The target is a bacterial Activator of Hsp90 ATPase homologue 1/2-like C-terminal domain-containing protein.

Target sequence: MTTTSHRTATTSDRELVLTRHIEAPREKLFKAWTTPELLTQWFAPKPWSTPRAELDVRPGGANFVVMRGPDGTDFPNRGVYLEVVPNERLVFTDAYTEAWKPSEKPFMTVVLTFEEEAGPNGPGTRYTARVMHWTVADREAHEKMGFHEGWGQCTDQLAELVGAPKPTA

Starting minibinder sequence: GKSKKFNFYPFFPKILMQSDVEKVKKFFRSMSPDDLEKLQEILEDYLKKSPDADDEDLKEILDFIKRLRRRR

Computed backbone of the complex, before any changes:
Amino acid sequence: MTTTSHRTATTSDRELVLTRHIEAPREKLFKAWTTPELLTQWFAPKPWSTPRAELDVRPGGANFVVMRGPDGTDFPNRGVYLEVVPNERLVFTDAYTEAWKPSEKPFMTVVLTFEEEAGPNGPGTRYTARVMHWTVADREAHEKMGFHEGWGQCTDQLAELVGAPKPTA
Amino acid sequence: GKSKKFNFYPFFPKILMQSDVEKVKKFFRSMSPDDLEKLQEILEDYLKKSPDADDEDLKEILDFIKRLRRRR
Repeated sequence: MTTTSHRTATTSDRELVLTRHIEAPREKLFKAWTTPELLTQWFAPKPWSTPRAELDVRPGGANFVVMRGPDGTDFPNRGVYLEVVPNERLVFTDAYTEAWKPSEKPFMTVVLTFEEEAGPNGPGTRYTARVMHWTVADREAHEKMGFHEGWGQCTDQLAELVGAPKPTA
Repeated sequence: GKSKKFNFYPFFPKILMQSDVEKVKKFFRSMSPDDLEKLQEILEDYLKKSPDADDEDLKEILDFIKRLRRRR
């Protein structure tokens, strides 16, 4: 077997990517990500829930999201936004817990892009979540713990919130 | 009881890495034996691959999983 793929420790070995076509305008998807009252309705894959979200949506602004496990245990998550381009791009990280305060255990940086993509029934979005990790080991653990299943389910829930059919690859 | 697979998903590894050990243990008591076995394998592999991971919390969590599985 001859392959030209050279796999050294690169950024791509530390990324997980989900991309979907969603039959909704990108403005609705961006709003669902940036409005706390909407985020709490779709963000956590059932049976997890999101009882609370506080979002300061600007570069350097803090985000705070509580995830509640099926047993009722609450897990707060803190991070900061790095980029906010309305309706096009949203980037956040847990490398800081508030402006310029480093976290003790950074895990991931998330890059969301929302590109216009016409669908069979009208305007749509090519929605992409690119999740970057500091190490290959972190990426592997995230994947084995169900990245594809979980982010896929969350994306299905996002589509349902905005009235779109199930997203396609 | 419920045998439904729990969703560890999008930020669950983050929860393990950044949360109070006692909270994590409480959550694990509700997990199925199959999910605990899978999680043990993932954490054992992770600790092998992360030699700079001097994470006493993760080691304590792993020991707790092993003890919990022995009682089932």

All structures and effects on binding described here come from computation, not experiment.

## Variant 1

The binder's loop residue Asp55 forms a salt bridge with target Lys105. What does Asp55Met do?

It is predicted to be neutral, so the starting design remains the running best. Met55 finds no lasting partner, while binder Gln18 settles against target Lys105. The bridge appears dispensable.

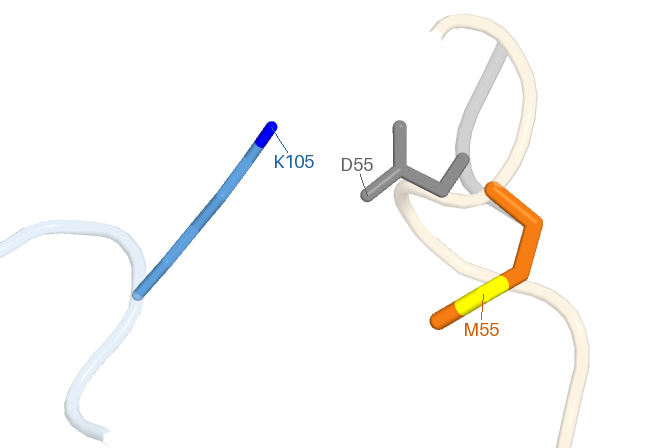
Asp55Met near target Lys105, with the old side chain gray, the new one orange and the target blue. Here and below, any dashes link polar atoms that lie close in one sampled model; the discussion ignores those that don't recur across predictions.

## Variant 2

Pro13, in the binder's first helix, touches target Phe107, His142 and Met145. How does Pro13Leu fare?

It scores level with the running best and is dropped. Leucine keeps only Phe107 of those partners. A new contact between binder Met17 and target Lys105 may offset the losses.

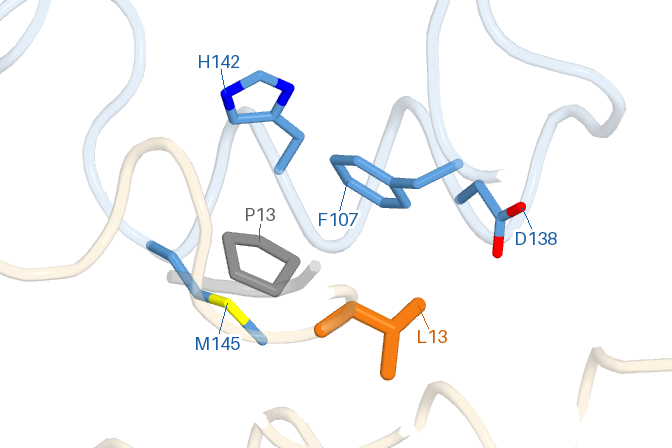
Pro13Leu beside target Phe107, His142 and Met145.

## Variant 3

Binder loop residue Phe11 sits among target Phe43, Met67, Met108 and Trp151. What follows from Phe11Asn?

The prediction is neutral, and phenylalanine stays. Asparagine retains only Met108, and the contacts do not explain why shedding so much hydrophobic packing is tolerated.

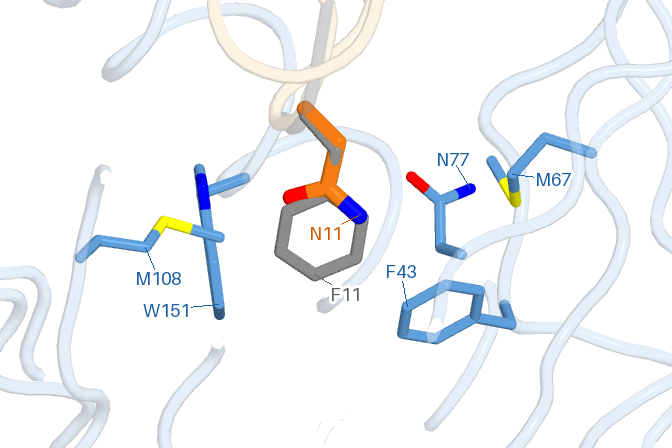
Phe11Asn among target Phe43, Met67, Asn77, Met108 and Trp151.

## Variant 4

In the same binder loop, Asn7 hydrogen-bonds to target Gln153 and, through its backbone, to Trp48. Does Asn7Gly matter?

It is expected to make little difference and is not kept. Glycine loses both bonds and only grazes target Met145 and Gly146, suggesting that these bonds contribute little.

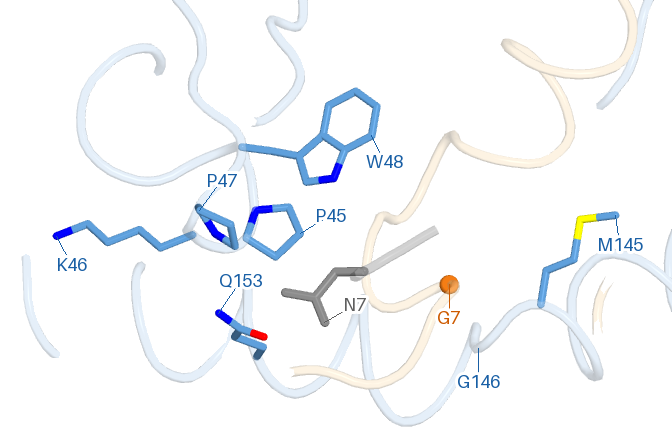
Asn7Gly near target Trp48, Met145, Gly146 and Gln153.

## Variant 5

The binder loop's Tyr9 lies against target Pro45, Met145, Gly146, Glu149 and Gly150. What is the effect of Tyr9Pro?

The mutation is predicted to be beneficial and gives a new running best. Proline touches target Pro45, Trp48 and Met67, and binder Phe6, Asn7 and Phe11 each gain a partner. Its compact ring probably suits this nonpolar patch and may steady the loop.

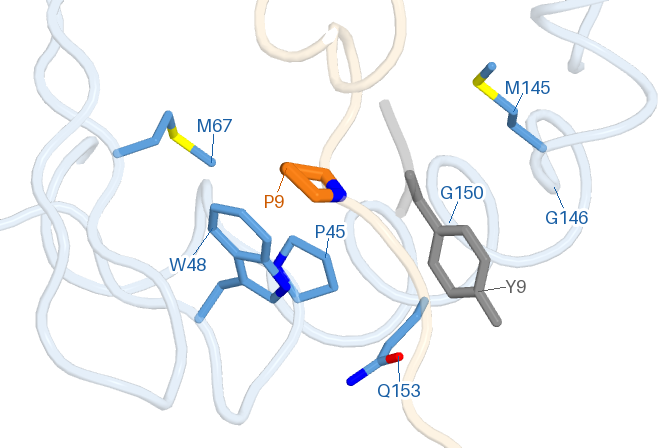
Tyr9Pro among target Pro45, Trp48, Met67 and Met145.

## Variant 6

Ser19, just after the binder's first helix, rests on target Phe75. How does Ser19Trp compare?

It scores below the running best and is discarded. Tryptophan makes no persistent target contact, and binder Leu39 loses target Met145. The large ring may not fit where serine does.

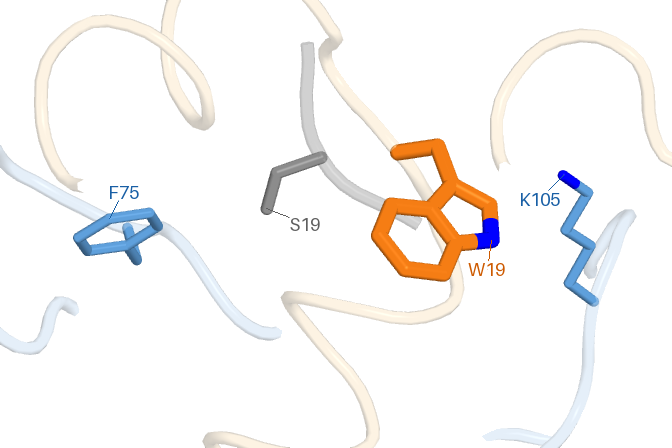
Ser19Trp with target Phe75 and Lys105.

## Variant 7

Binder loop residue Phe6 touches target Pro47, Trp48 and Pro70. In the binder's helices, Met17 brushes target Ala141 and Met145, and Phe27 meets target Trp48, Pro70 and Phe75. What do Phe6Ile, Met17Leu and Phe27Tyr do together?

They are predicted to be neutral, and none is retained. Ile6 loses target Trp48, Leu17 gains target Phe107, and Tyr27 keeps the same partners. These conservative changes seem to trade comparable packing.

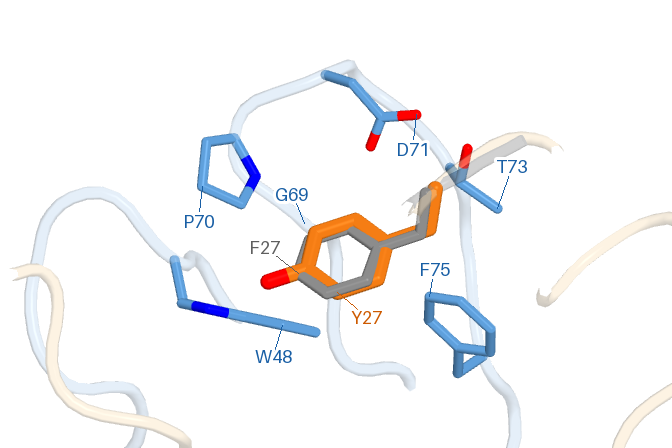
Phe27Tyr beside target Trp48, Pro70 and Phe75.

## Variant 8

Where the binder's loop enters its first helix, Phe11 touches target Phe43, Asn77 and Met108; Phe12, target Trp48 and Met145; and Pro13, target Phe107, His142 and Met145. Binder Lys14 forms a salt bridge with target Asp94. What comes of Phe11Met, Phe12Leu, Pro13Gln and Lys14His?

The set is expected to hurt and is rejected. Gln13 hydrogen-bonds to target Asp138 and His142, and His14 to target Asn77 and Asp94. However, the salt bridge disappears, Met11 keeps only target Met108, and Leu12 only target Met145. Lost aromatic packing and proline rigidity may outweigh the new bonds, though no single mutation can be blamed.

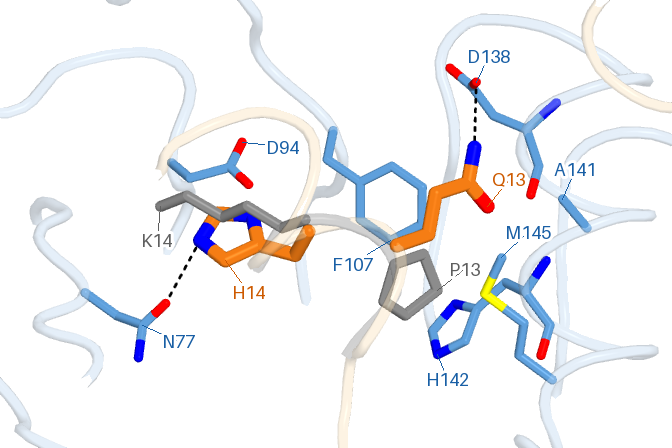
Pro13Gln and Lys14His with target Asn77, Asp94, Phe107, Asp138 and His142.

## Variant 9

Met17, in the binder's first helix, only skims target Ala141 and Met145. What does Met17Arg change?

The variant scores about the same, leaving the running best in place. Arginine pairs with target Asp138, but binder Lys14 loses its salt bridge to target Asp94, so the effects may cancel.

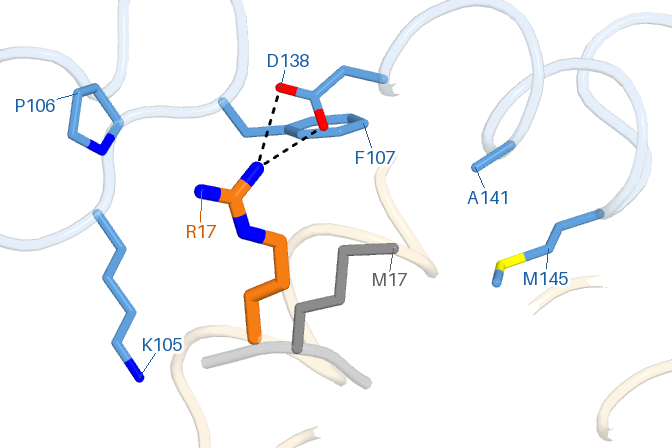
Met17Arg near target Asp138, Ala141 and Met145.

## Variant 10

Next along that helix, binder Gln18 touches target Lys105 and hydrogen-bonds to its backbone. Where does Gln18Ala land?

It is predicted to be neutral and is set aside. Alanine still touches Lys105, and binder Lys14 now bonds to that backbone, plausibly standing in for glutamine.

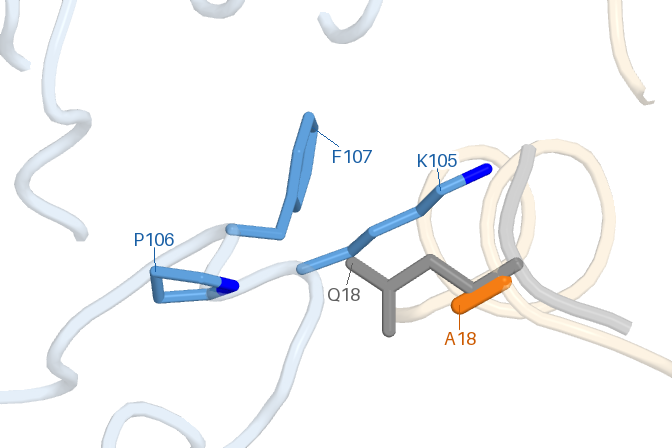
Gln18Ala beside target Lys105, Pro106 and Phe107.

## Variant 11

Binder Asn7 hydrogen-bonds to target Glu149 and Gln153, and binder Lys14 pairs with target Asp94. Lys23, in the binder's second helix, contacts target Thr73 and Asp74, while Ala53, in a binder loop, has no regular partner. How do Asn7Val, Lys14Gln, Lys23Ala and Ala53Arg fare?

Together they are expected to help, and all enter the running best. Val7 lies against target Pro45 and Glu149, Gln14 hydrogen-bonds to target Asp94, Ala23 makes only glancing contact, and Arg53 forms a salt bridge with target Asp138. The added packing and charge pair are plausible causes, but their shares cannot be separated.

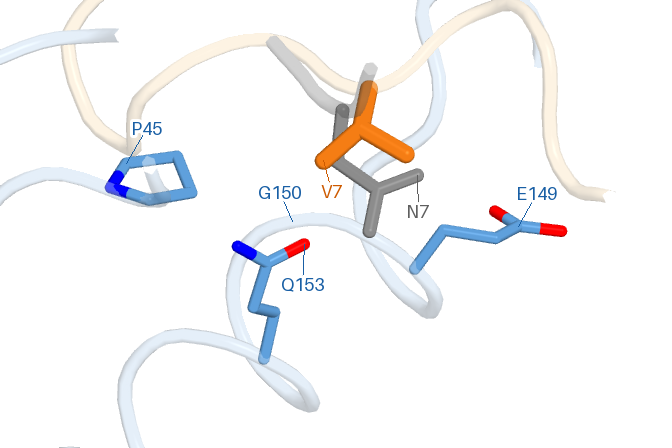
Asn7Val with target Pro45, Glu149, Gly150 and Gln153.

## Variant 12

In the binder's loop, Pro9 touches target Pro45, Trp48 and Met67, and Pro10 touches target Phe43, Trp151 and Cys154. Ser30, in its second helix, meets target Asp71. What results from Pro9Tyr, Pro10Met and Ser30Lys?

The combination is predicted to be deleterious and is dropped. Tyr9 trades target Met67 for Glu149 and Gly150, while Met10 and Lys30 keep their predecessors' partners. Removing both prolines may loosen the loop. That fits variant 5, though position 10's own role remains unresolved.

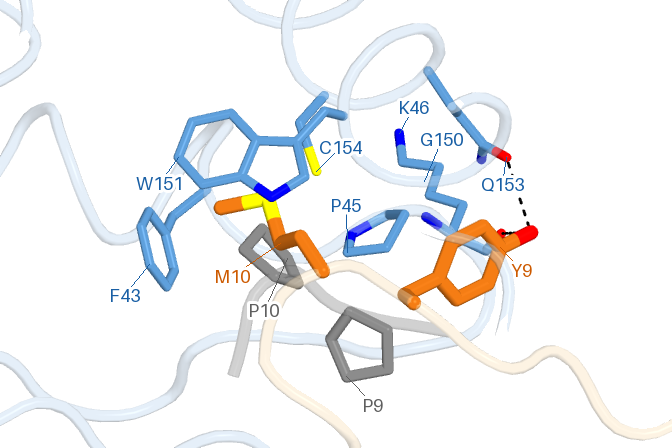
Pro9Tyr and Pro10Met among target Phe43, Pro45, Trp151 and Cys154.

## Variant 13

Binder Phe6 now touches target Met145, and binder Phe11 contacts target Phe43, Val65, Asn77, Phe92 and Met108. Met31, in another binder loop, has no stable target contact. What about Phe6Met, Phe11Asn and Met31Ile?

This variant scores above the running best and replaces it. Met6 lies against target Trp48 and Pro70, Asn11 hydrogen-bonds to target Asn77, and Ile31 stays unengaged. Binder Ile15 also gains target Met67. Since Phe11Asn alone is neutral in variant 3, the gain may depend on its companions or on the mutations adopted since.

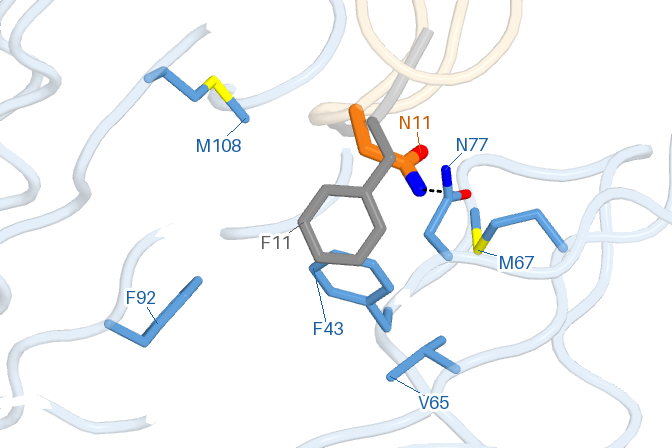
Phe11Asn among target Phe43, Val65, Asn77, Phe92 and Met108.

## Variant 14

Binder loop residue Phe8 grazes target Pro45, Trp48, Met145 and Gly150. Pro33 and Lys48, in the binder's third helix, lack consistent target partners. What do Phe8Tyr, Pro33Asp and Lys48Glu do?

They are expected neither to help nor to hurt, so the running best stands. Tyr8 settles against target Trp48, apparently adding little, and neither acidic residue engages the target.

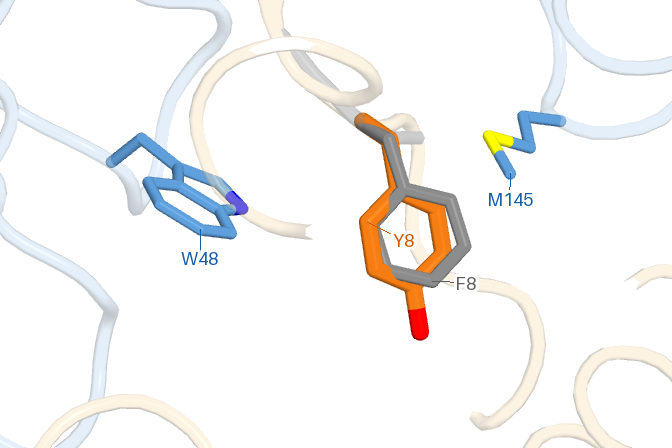
Phe8Tyr with target Trp48 and Met145.

## Variant 15

Binder Lys48 makes no lasting target contact. Does the charge reversal Lys48Glu matter on its own?

The prediction is neutral, and the mutation is not adopted. Glutamate also finds no partner, probably because this position lies too far from the target.

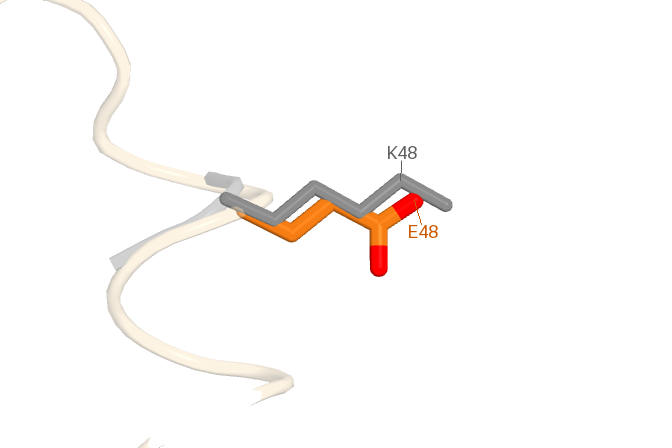
Lys48Glu, with no target residue close enough to draw.

## What the predictions favor

The best design is variant 13: GKSKKMVFPPNFPQILMQSDVEAVKKFFRSISPDDLEKLQEILEDYLKKSPDRDDEDLKEILDFIKRLRRRR

It carries Phe6Met, Asn7Val, Tyr9Pro, Phe11Asn, Lys14Gln, Lys23Ala, Met31Ile and Ala53Arg. It scores far above the start, and its interface is predicted with confidence.

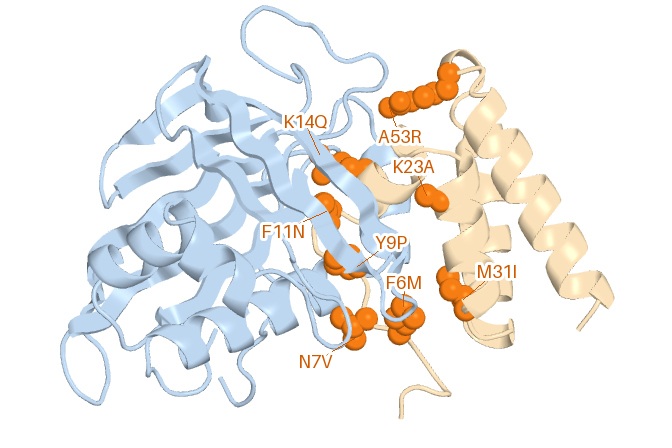
The final complex, with the target pale blue, the binder pale orange and the mutated side chains as orange spheres.

The predictions favor a largely nonpolar binder loop against target Phe43, Pro45, Trp48, Met67 and Trp151. Proline at binder position 9 has the clearest support, with Pro10 beside it. Met6, Val7 and Asn11 score better only as parts of combinations, and position 11 need not be aromatic.

In the best model, the binder's Phe12, Pro13, Ile15 and Phe27 supply hydrophobic cover for target Trp48, Phe75, Phe107 and Met145. Polar binder residues 14 and 18 meet target Asp94, although Gln18 is replaceable. Binder Ile42 and Tyr46 lie along the target helix around Ala141, and binder Arg53 pairs with target Asp138.

Single changes that make or break a salt bridge at binder positions 17 and 55 appear to matter little. The predictions argue against tryptophan in place of the small Ser19, against removing both loop prolines, and against replacing positions 11 to 14 together at the expense of their packing.